Cysteine dioxygenase family protein, from Bacteroidota, is the target here, and the site chosen on it poses a mixed chemical problem. Arginines and lysines crowd the surface, a few acids sit among them, and between the charges lie greasy patches of isoleucine, valine, methionine, tryptophan and tyrosine. A binder has to satisfy the charged groups and cover the greasy ones at once. The binder is an antibody Fv, a VH paired with a VL, and the question at each position is which kind of side chain the neighbouring surface accepts. Both the structures and the outcomes below are computed, by predicting each complex and scoring its interface; nothing is measured.

Target sequence: MQAISSIEELVEVLPHCSGTEFIDITKKLSLGPDDLEPFAHWDEDSYTRNCVSRNDDYELILLCWEPGQETPIHCHNGEECWVYSVQGDLEERRFKLIDEQKDQDDLKETRRAMMREGRVAYMNDDMGFHSLHNLSEERAMTLHLYVSPIDSCRVYDEEEECFVRKEMQYTSFEGDLLED

Starting VH and VL: VH: QVQLVQSGAEVKKPGASVKVSCKASGYTLKIEYSHWVRQAPGQGLEWMGTINLENGVTNYAQKFQGRVSMTRDTSTSTVYMELSSLRYEDTAVYYCARPDDELPSPYFNIYEMALLYWGQGTLVTVSS VL: QSVLTQPASVSGSPGQSITISCTGTSSNLGFIFFVSWYQQHPGKAPKLMIYEVDKRPSGVSSRFSGSKSGNTASLTISGLQAEDEADYYCFSPDHNDELVFGGGTKLTVL

The two are predicted to dock like this:
């Protein structure tokens, strides 16, 4: 079974995959930072979202993390998500809603685990909500595959203690930095 | 070899609490999670929840929320499950079970699905 | 009642192949690919037979294999032997980060 070691190889196979075929792709991934460098962008204030490839059937984005950067607690808008750590270890924290209380979106942390470099994570909204954290003193890169584009999702607002819908924006598209 | 040894059988009255222990031997600190699973007489397996041994984070099945408490003592490699407000329906064998993170997997965590090591089980009987 | 549906019983003769099904809803098996299978003999603790849909831990016979299609996971036992007579459970993530066992299937070897 041949490893997928370039973005060109990955983008060629993705349009032809569905369901369990994504699992087979994730088992073949052998991508390093050099393979993603043309798409990588860094920002001191926040992690970046870099669209590598997109169509109506999938969205492939590269997230670049300076030390200490993290996502908010968020959902995936009903879509399946595959995350591959290209570089660095990230801590995943999972949360679930406490349905009996029915007040301002009470959350309970249910899982905290380290996603090691070269490992794959799977998420969907029935597995709860999550946040990812680069707790190291080194840069990190993660490649995210959504099996349908996610243009907005629910993000937990810690001050208001509830989820709000947030429109997702890219830092770059196919390598080219975007203007707001 | 990894062994999970549980505390002995218990008889409790309705309304009481029970605390079952599960001590690991042959372990390294690489195994981060412990599950509790019960089985009522003549019934199937029922997942109760997990505890992370490193950080103490728990995830309880909704059915037991409010009645179950899981704790750990890392110095003795022991986890505990306490079930309160016992009912006759809580009569069951209670198992601890643990994954092994050395099972081959490209996925970053096997603790949720691959219960490789099991304790011998602890019979809890709720009777007046 | 379990959200993972297994037949209450299946049977086969020595040497045959049998398949035990585990059917979920589109929300728990159709999106979760981490099904595991457990064998339990009377009076004994369960034993892990299959993890991550189709992987066998060390010491499990190659007669046991697993697969998943749509919302149904399957455990197949080839070359059926008398010692395979036991209860079999599937195990999978479910809604709201919970884990769930199927209702169990009693395998009888005739």
């Amino acid at each position: 079974m041949q490893a997928i070691s370039s973005i060109e190889e990955l983008v060629e196979v993705l349009p032809h995959c569905s369901g369990t075929e994504f699992i087979d792709i994730t088992k073949k991934l052998s991508l390093g930072p050099d393979d993603l460098e043309p798409f990588a962008h860094w920002d001191e204030d926040s992690y970046t979202r870099n669209c590598v490839s997109r169509n109506d059937d999938y969205e492939l984005i590269l997230l670049c993390w300076e030390p200490g950067q993290e996502t908010p607690i968020h959902c995936h808008n009903g879509e399946e998500c595959w995350v591959y750590s290209v570089q660095g270890d990230l801590e995943e924290r999972r949360f679930k809603l406490i349905d009996e209380q029915k007040d301002q979106d009470d959350l309970k942390e249910t899982r905290r685990a380290m996603m090691r470099e070269g490992r794959v994570a799977y998420m969907n909204d029935d597995m709860g909500f999550h946040s990812l954290h680069n707790l190291s003193e080194e840069r990190a890169m993660t490649l995210h595959l959504y099996v349908s584009p996610i243009d907005s999702c629910r993000v937990y607002d810690e001050e208001e203690e509830c989820f709000v819908r947030k429109e997702m924006q890219y830092t770059s598209f196919e390598g080219d930095l975007l203007e707001d | 070899q990894v062994q999970l040894v549980q505390s002995g059988a218990e008889v409790k009255k309705p309304g009481a609490s029970v605390k079952v222990s599960c001590k690991a031997s042959g372990y390294t600190l690489k195994i981060e999670y412990s599950h509790w699973v019960r089985q009522a007489p003549g019934q199937g397996l029922e997942w109760m929840g997990t505890i992370n041994l490193e950080n103490g984070v728990t995830n309880y099945a909704q059915k037991f929320q409010g009645r179950v408490s899981m704790t750990r003592d890392t110095s003795t490699s022991t986890v505990y499950m306490e079930l309160s407000s016992l009912r006759y329906e809580d009569t069951a064998v209670y198992y601890c079970a643990r994954p092994d993170d050395e099972l081959p997997s490209p996925y970053f965590n096997i603790y949720e699905m691959a219960l490789l090591y099991w304790g011998q089980g602890t019979l809890v009987t709720v009777s007046s | 009642q379990s959200v993972l549906t297994q037949p209450a019983s299946v049977s086969g003769s020595p040497g045959q192949s049998i398949t035990i099904s585990c059917t979920g809803t589109s929300s728990n098996l159709g999106f979760i690919f981490f099904v595991s299978w457990y064998q339990q003999h009377p009076g004994k603790a369960p034993k892990l037979m299959i993890y991550e849909v189709d992987k066998r831990p060390s010491g499990v016979s190659s007669r046991f294999s697993g697969s998943k299609s749509g919302n149904t996971a399957s455990l197949t036992i080839s070359g059926l032997q008398a010692e395979d007579e036991a209860d079999y459970y599937c195990f999978s993530p479910d809604h709201n980060d919970e884990l769930v066992f199927g209702g169990g299937t009693k395998l009888t070897v005739l």

Residues are numbered sequentially along each chain. The starting design is the first reference, and each variant is compared with the reference of the moment.

The first variant carries four mutations. In VH CDR-H2, V57N replaces a valine packed on the target's Glu109, Thr110 and Arg111, and N59H replaces an asparagine that hydrogen-bonds Lys96 and packs on Thr110. In CDR-H3, P106W alters a proline whose backbone pairs with that of Val120. In VL CDR-L1, F33I replaces a phenylalanine resting on Ile23. Together they are predicted to leave the binder a much weaker binder, and the reference stands. The modelled pose shifts. VH Asn57 and His59 hold no steady target contact, and VH Thr58 loses its hydrogen bonds to Lys108. Trp106 reaches Lys27, and VL Ile33 touches Ile23, Trp82 and Tyr122, evidently without compensating. Polar asparagine probably covers the surface less well than valine, but the four effects cannot be separated.

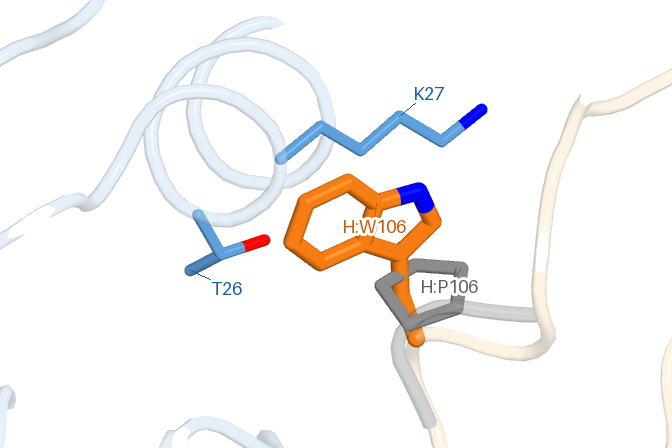
VH P106W, with the old side chain in gray, the new one in orange and the target's Thr26 and Lys27 in blue. Throughout, dashed lines are the polar contacts of just the one model drawn; the description keeps to bonds found in a majority of the models.

The next variant combines VH Y107G and Y111R with VL S27L and F34S. VH Tyr107 hydrogen-bonds Thr26 and packs on Trp82 and Val120; VL Phe34 packs on Tyr122; VH Tyr111 and VL Ser27 have no steady target contact. Mutation: these four together | binding call: predicted to be strongly weakened relative to the reference, which is kept. The pose moves again. Gly107 keeps only a backbone pairing with Val120, VL Ser34 touches nothing steadily, and VH Arg111 sits near Arg119, like charge facing like. Lost aromatic surface is a plausible cause, though the set does not show which mutation matters most.

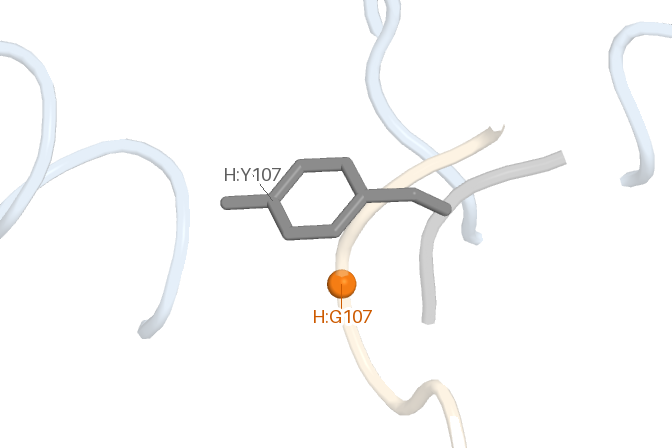
VH Y107G, with the old binder laid onto the new pose; no target residue is close enough to be drawn.

Now VH T58S is joined by VL F33V, F34D and D97F. VH Thr58 hydrogen-bonds Lys108 through both backbone and side chain. VL Phe33 packs on Ile23 and Phe34 on Tyr122, while VL Asp97 forms a salt bridge with Arg94, hydrogen-bonds Thr110, pairs with the backbone of Asp126 and packs on Met127. What happens to predicted binding with this set is that it goes down, by a large margin, so the reference is unchanged. The model settles on no trustworthy placement, so there are no new contacts to explain the fall.

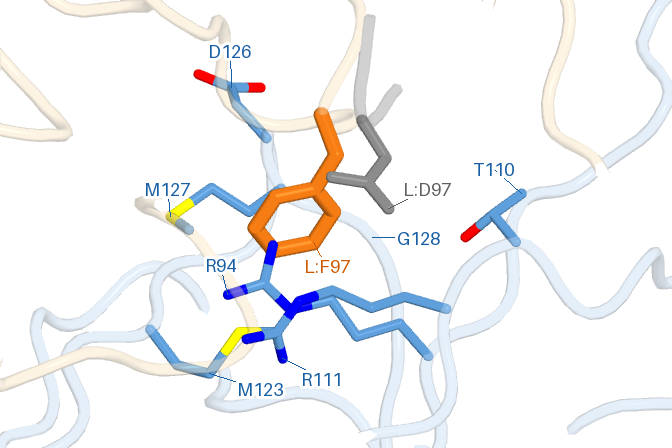
VL D97F, with the variant laid onto the earlier design's pose, beside the target's Arg94, Thr110, Arg111, Met123, Asp126, Met127 and Gly128.

VH F108Y comes alone. Phe108, in CDR-H3, packs on Glu92, Arg111, Ala113, Met114, Met115 and Ala121, and its backbone pairs with Val120. The mutation is predicted to leave the binder about as good a binder, and the reference is retained. Tyr108 keeps the backbone pairing and much of the packing, and adds a hydrogen bond to Glu92. The likely reason is that tyrosine preserves the aromatic ring.

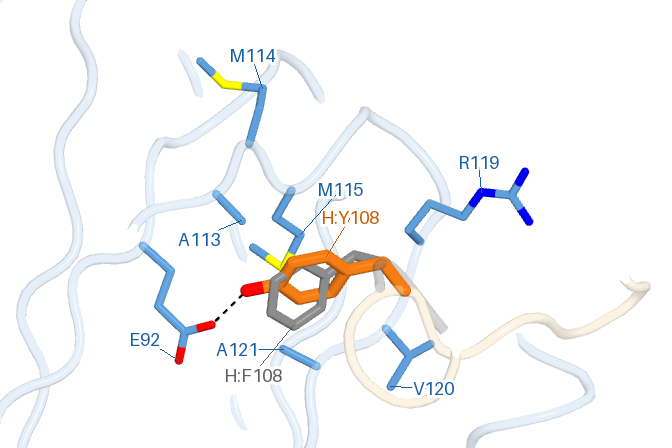
VH F108Y, with the target's Glu92, Ala113, Met114, Met115, Arg119, Val120 and Ala121.

VL F33G strips the side chain from a CDR-L1 position that packs on Ile23. Mutation: VL F33G | binding call: predicted to be essentially unchanged relative to the reference, which carries on. Gly33 has no steady target contact. Elsewhere, VH Tyr33 gains a hydrogen bond to Arg111, the backbone of VH Pro106 one to Arg119, and VH Asn109 packs on Ala121. These may offset the lost greasy contact.

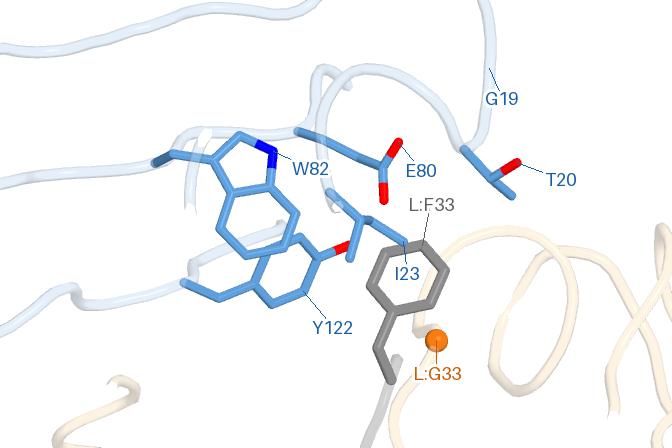
VL F33G, with the target's Gly19, Thr20, Ile23, Glu80, Trp82 and Tyr122.

Four mutations follow: VH S105N and F108I, VL F34M and D97L. The backbone of VH Ser105 hydrogen-bonds Arg119. VH Phe108 fills the methionine and alanine patch, VL Phe34 covers Tyr122, and VL Asp97 makes its salt bridge with Arg94. What happens to binding with this set is that it is expected to go down, and far down; the reference remains. No dependable pose emerges, so the contacts cannot say why, or which mutation is to blame.

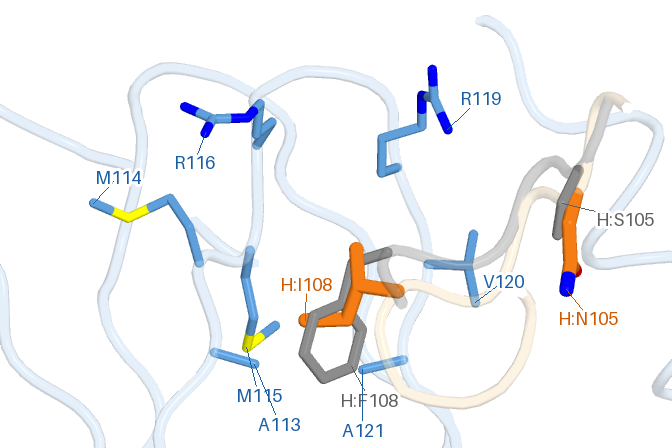
VH F108I and S105N, with the target's Ala113, Met114, Met115, Arg116, Arg119, Val120 and Ala121.

VH Y107A tests Tyr107 by itself, the residue that hydrogen-bonds Thr26 and packs on Trp82 and Val120. It is predicted to leave the binder a far weaker binder, and the reference holds. The pose shifts, and Ala107 only grazes Trp82 and Val120. In CDR-H2, Thr58 loses its side-chain hydrogen bond to Lys108 and Asn59 its packing on Thr110. Alanine is probably too small to cover the patch, and it cannot replace the hydroxyl.

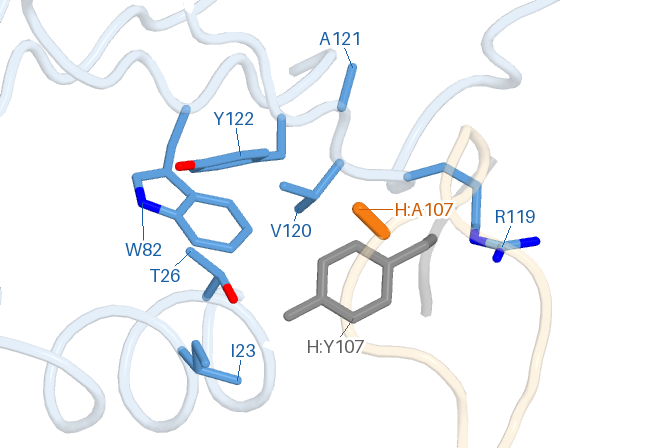
VH Y107A, with the target's Ile23, Thr26, Trp82, Arg119, Val120, Ala121 and Tyr122.

VH Y107R puts a long, charged side chain at the same place, again giving up tyrosine's contacts with Thr26, Trp82 and Val120. Mutation: VH Y107R | binding call: predicted to be severely weakened relative to the reference, which is not replaced. The modelled complex has no reliable pose, so the contacts offer no explanation. Arginine does have length, so size alone seems not to be enough here.

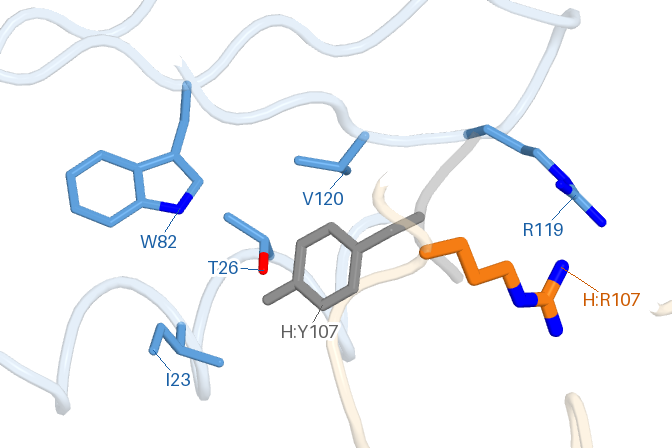
VH Y107R, with the target's Ile23, Thr26, Trp82, Arg119 and Val120.

Another set of four: VH E112Q, with VL F34Y, D94R and D97S. VH Glu112 bridges Arg94 and Arg111, VL Asp97 bridges Arg94, VL Phe34 packs on Tyr122, and VL Asp94 lies at the edge of Asp126. What happens to predicted binding is that it stays put, and so does the reference. VH Gln112 only brushes Arg111, and VL Tyr34 has no steady contact. VL Ser97 keeps the backbone pairing with Asp126 and hydrogen-bonds the backbone of Met127, while VH Tyr107 gains a hydrogen bond to Trp82. Such polar contacts may make up for the lost salt bridges, but the set leaves this open.

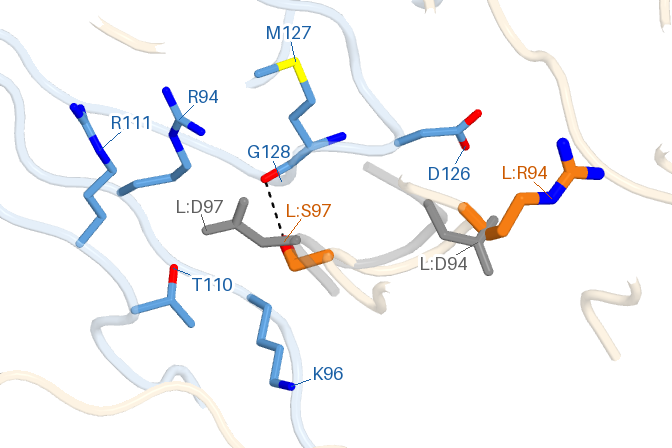
VL D97S and D94R, with the target's Arg94, Lys96, Thr110, Arg111, Asp126, Met127 and Gly128.

VH N59L replaces the CDR-H2 asparagine that hydrogen-bonds Lys96 and packs on Thr110. It is predicted to leave the binder a weaker binder, plainly so, and the reference is kept. Leu59 still packs on Thr110 but has no polar group to offer Lys96. The backbone hydrogen bond from VH Tyr60 to Lys96 and the salt bridge from VH Glu112 to Arg94 also disappear.

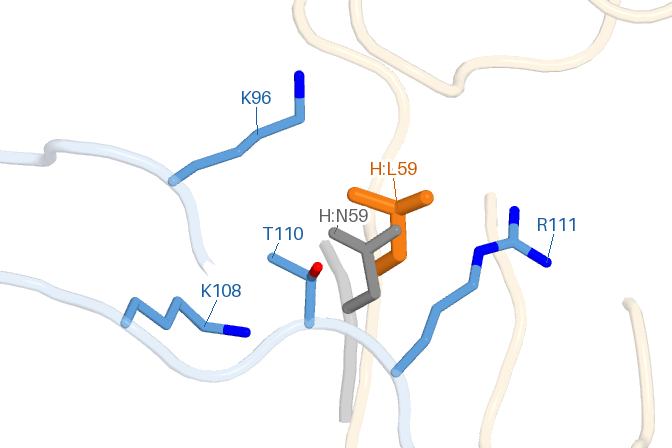
VH N59L, with the target's Lys96, Lys108, Thr110 and Arg111.

VH F108R returns to the phenylalanine packed among Met114, Met115, Ala113 and Ala121. Mutation: VH F108R | binding call: predicted to be greatly weakened relative to the reference, which stays. Arg108 merely skims Met114, Arg119 and Val120, and VH Glu112 loses its salt bridge with Arg94. A charged chain is probably a poor substitute for an aromatic ring on this greasy patch.

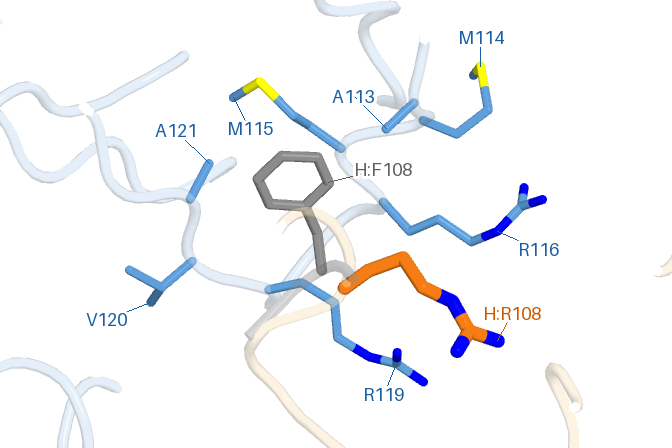
VH F108R, with the target's Ala113, Met114, Met115, Arg116, Arg119, Val120 and Ala121.

VH P106K changes the CDR-H3 proline whose only listed contact is its backbone pairing with Val120. What happens to binding with P106K is that it is predicted to go up, and this variant becomes the reference. Lys106 keeps that pairing, hydrogen-bonds the backbones of Leu29 and Gly118, and packs on Leu29 and Val120. VH Tyr107 gains a hydrogen bond to the backbone of Lys27, while VH Ser105 loses its own to Arg119. The likely gain is a side chain that can hydrogen-bond, which proline's cannot.

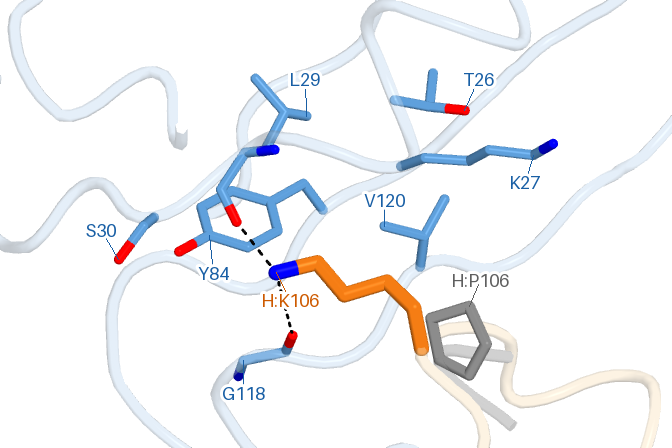
VH P106K, with the target's Thr26, Lys27, Leu29, Ser30, Tyr84, Gly118 and Val120.

On top of Lys106 come VH L53P and F108Y with VL L29E and G30I. VH Leu53 has no steady target contact, and Phe108 packs on the methionine and alanine patch. VL Leu29 skirts Thr20 and Glu80, and the backbone of VL Gly30 hydrogen-bonds Glu80. The set is predicted to leave the binder a stronger binder, and all four mutations are carried forward. VH Tyr108 hydrogen-bonds Glu92 and keeps its packing; VL Ile30 covers Thr20, Ile23, Trp82 and Tyr122; VL Glu29 packs on Thr20; VH Pro53 still touches nothing. Isoleucine's added greasy surface may help, but the credit stays shared. F108Y alone made no clear difference in the starting design.

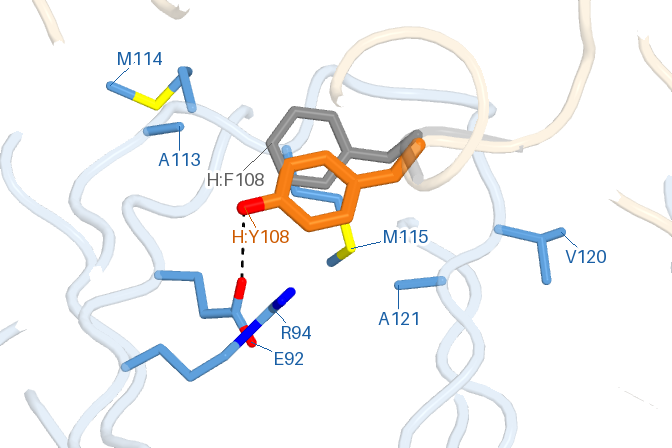
VH F108Y, with the target's Glu92, Arg94, Ala113, Met114, Met115, Val120 and Ala121.

VH L103I swaps one greasy residue for another in CDR-H3, at a position without steady target contact. Mutation: VH L103I | binding call: predicted to be about unchanged relative to the reference, which remains in place. Ile103 makes no steady contact either, though VH Tyr107 loses its hydrogen bond to the backbone of Ile23. So conservative a swap, away from the target, probably has little to alter.

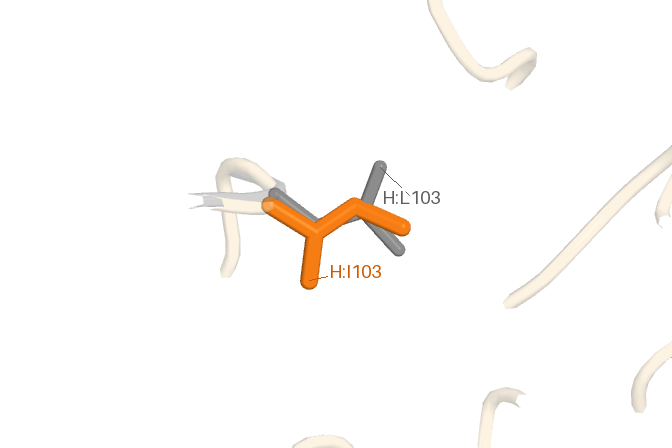
VH L103I; no target residue is close enough to be drawn.

VL F33M revisits the CDR-L1 phenylalanine that packs on Ile23. What happens to predicted binding with F33M is that it stays put, and the reference is not replaced. Met33 still packs on Ile23 and adds Trp82, while VL His95 packs on Asp126. Both side chains are greasy, which probably explains how little changes.

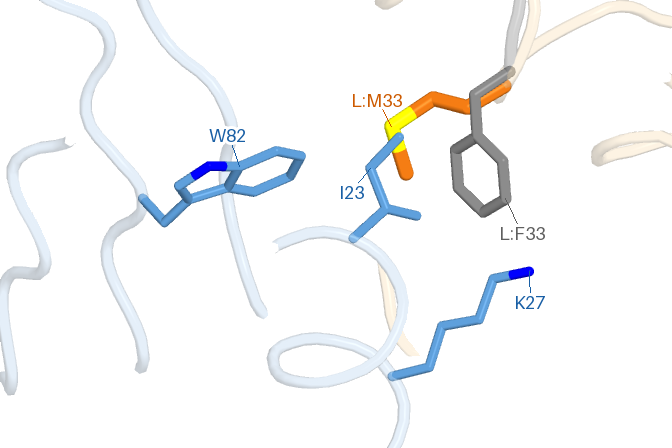
VL F33M, with the target's Ile23, Lys27 and Trp82.

The best design overall is therefore the one carrying VH L53P, P106K and F108Y with VL L29E and G30I, predicted to bind far more strongly than the starting design.

Final VH and VL: VH: QVQLVQSGAEVKKPGASVKVSCKASGYTLKIEYSHWVRQAPGQGLEWMGTINPENGVTNYAQKFQGRVSMTRDTSTSTVYMELSSLRYEDTAVYYCARPDDELPSKYYNIYEMALLYWGQGTLVTVSS VL: QSVLTQPASVSGSPGQSITISCTGTSSNEIFIFFVSWYQQHPGKAPKLMIYEVDKRPSGVSSRFSGSKSGNTASLTISGLQAEDEADYYCFSPDHNDELVFGGGTKLTVL

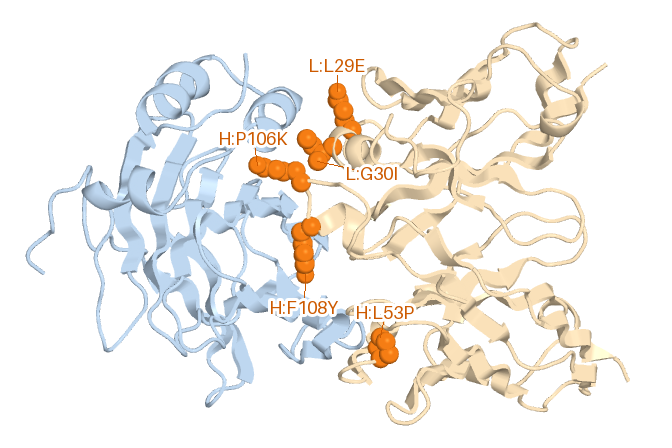
The whole final complex, target pale blue and binder pale orange, with the side chains that differ from the start as orange spheres.

What this target wants, as far as the predictions show, is a CDR-H3 that carries the interface. At VH 107 they favor keeping tyrosine against Thr26, Trp82 and Val120: alanine and arginine each fail badly alone, and glycine fails in company. At VH 108 they favor an aromatic ring over the methionine and alanine patch. Phenylalanine and tyrosine both serve, arginine is to be avoided, and isoleucine is doubtful because it was tried only within a failing set. At VH 106 they favor lysine, which can hydrogen-bond backbones near Leu29; tryptophan was never tested alone.

In CDR-H2, the predictions favor a polar asparagine at VH 59, facing Lys96, over leucine. Keeping VH Val57 and Thr58 is prudent but unproven, since both changed only in groups. In VL, position 33 tolerates glycine or methionine, so it is a weak place to seek gains. Isoleucine at VL 30 looks promising beside Ile23 and Trp82, though its share of the gain is unknown.

The acids facing Arg94 and Arg111, VH Glu112 and VL Asp97, suit the charge there. Yet one set that removed both held level, so they seem helpful rather than proven essential. Bulky greasy replacements at VL 97 appear only in failing sets and are best treated with caution.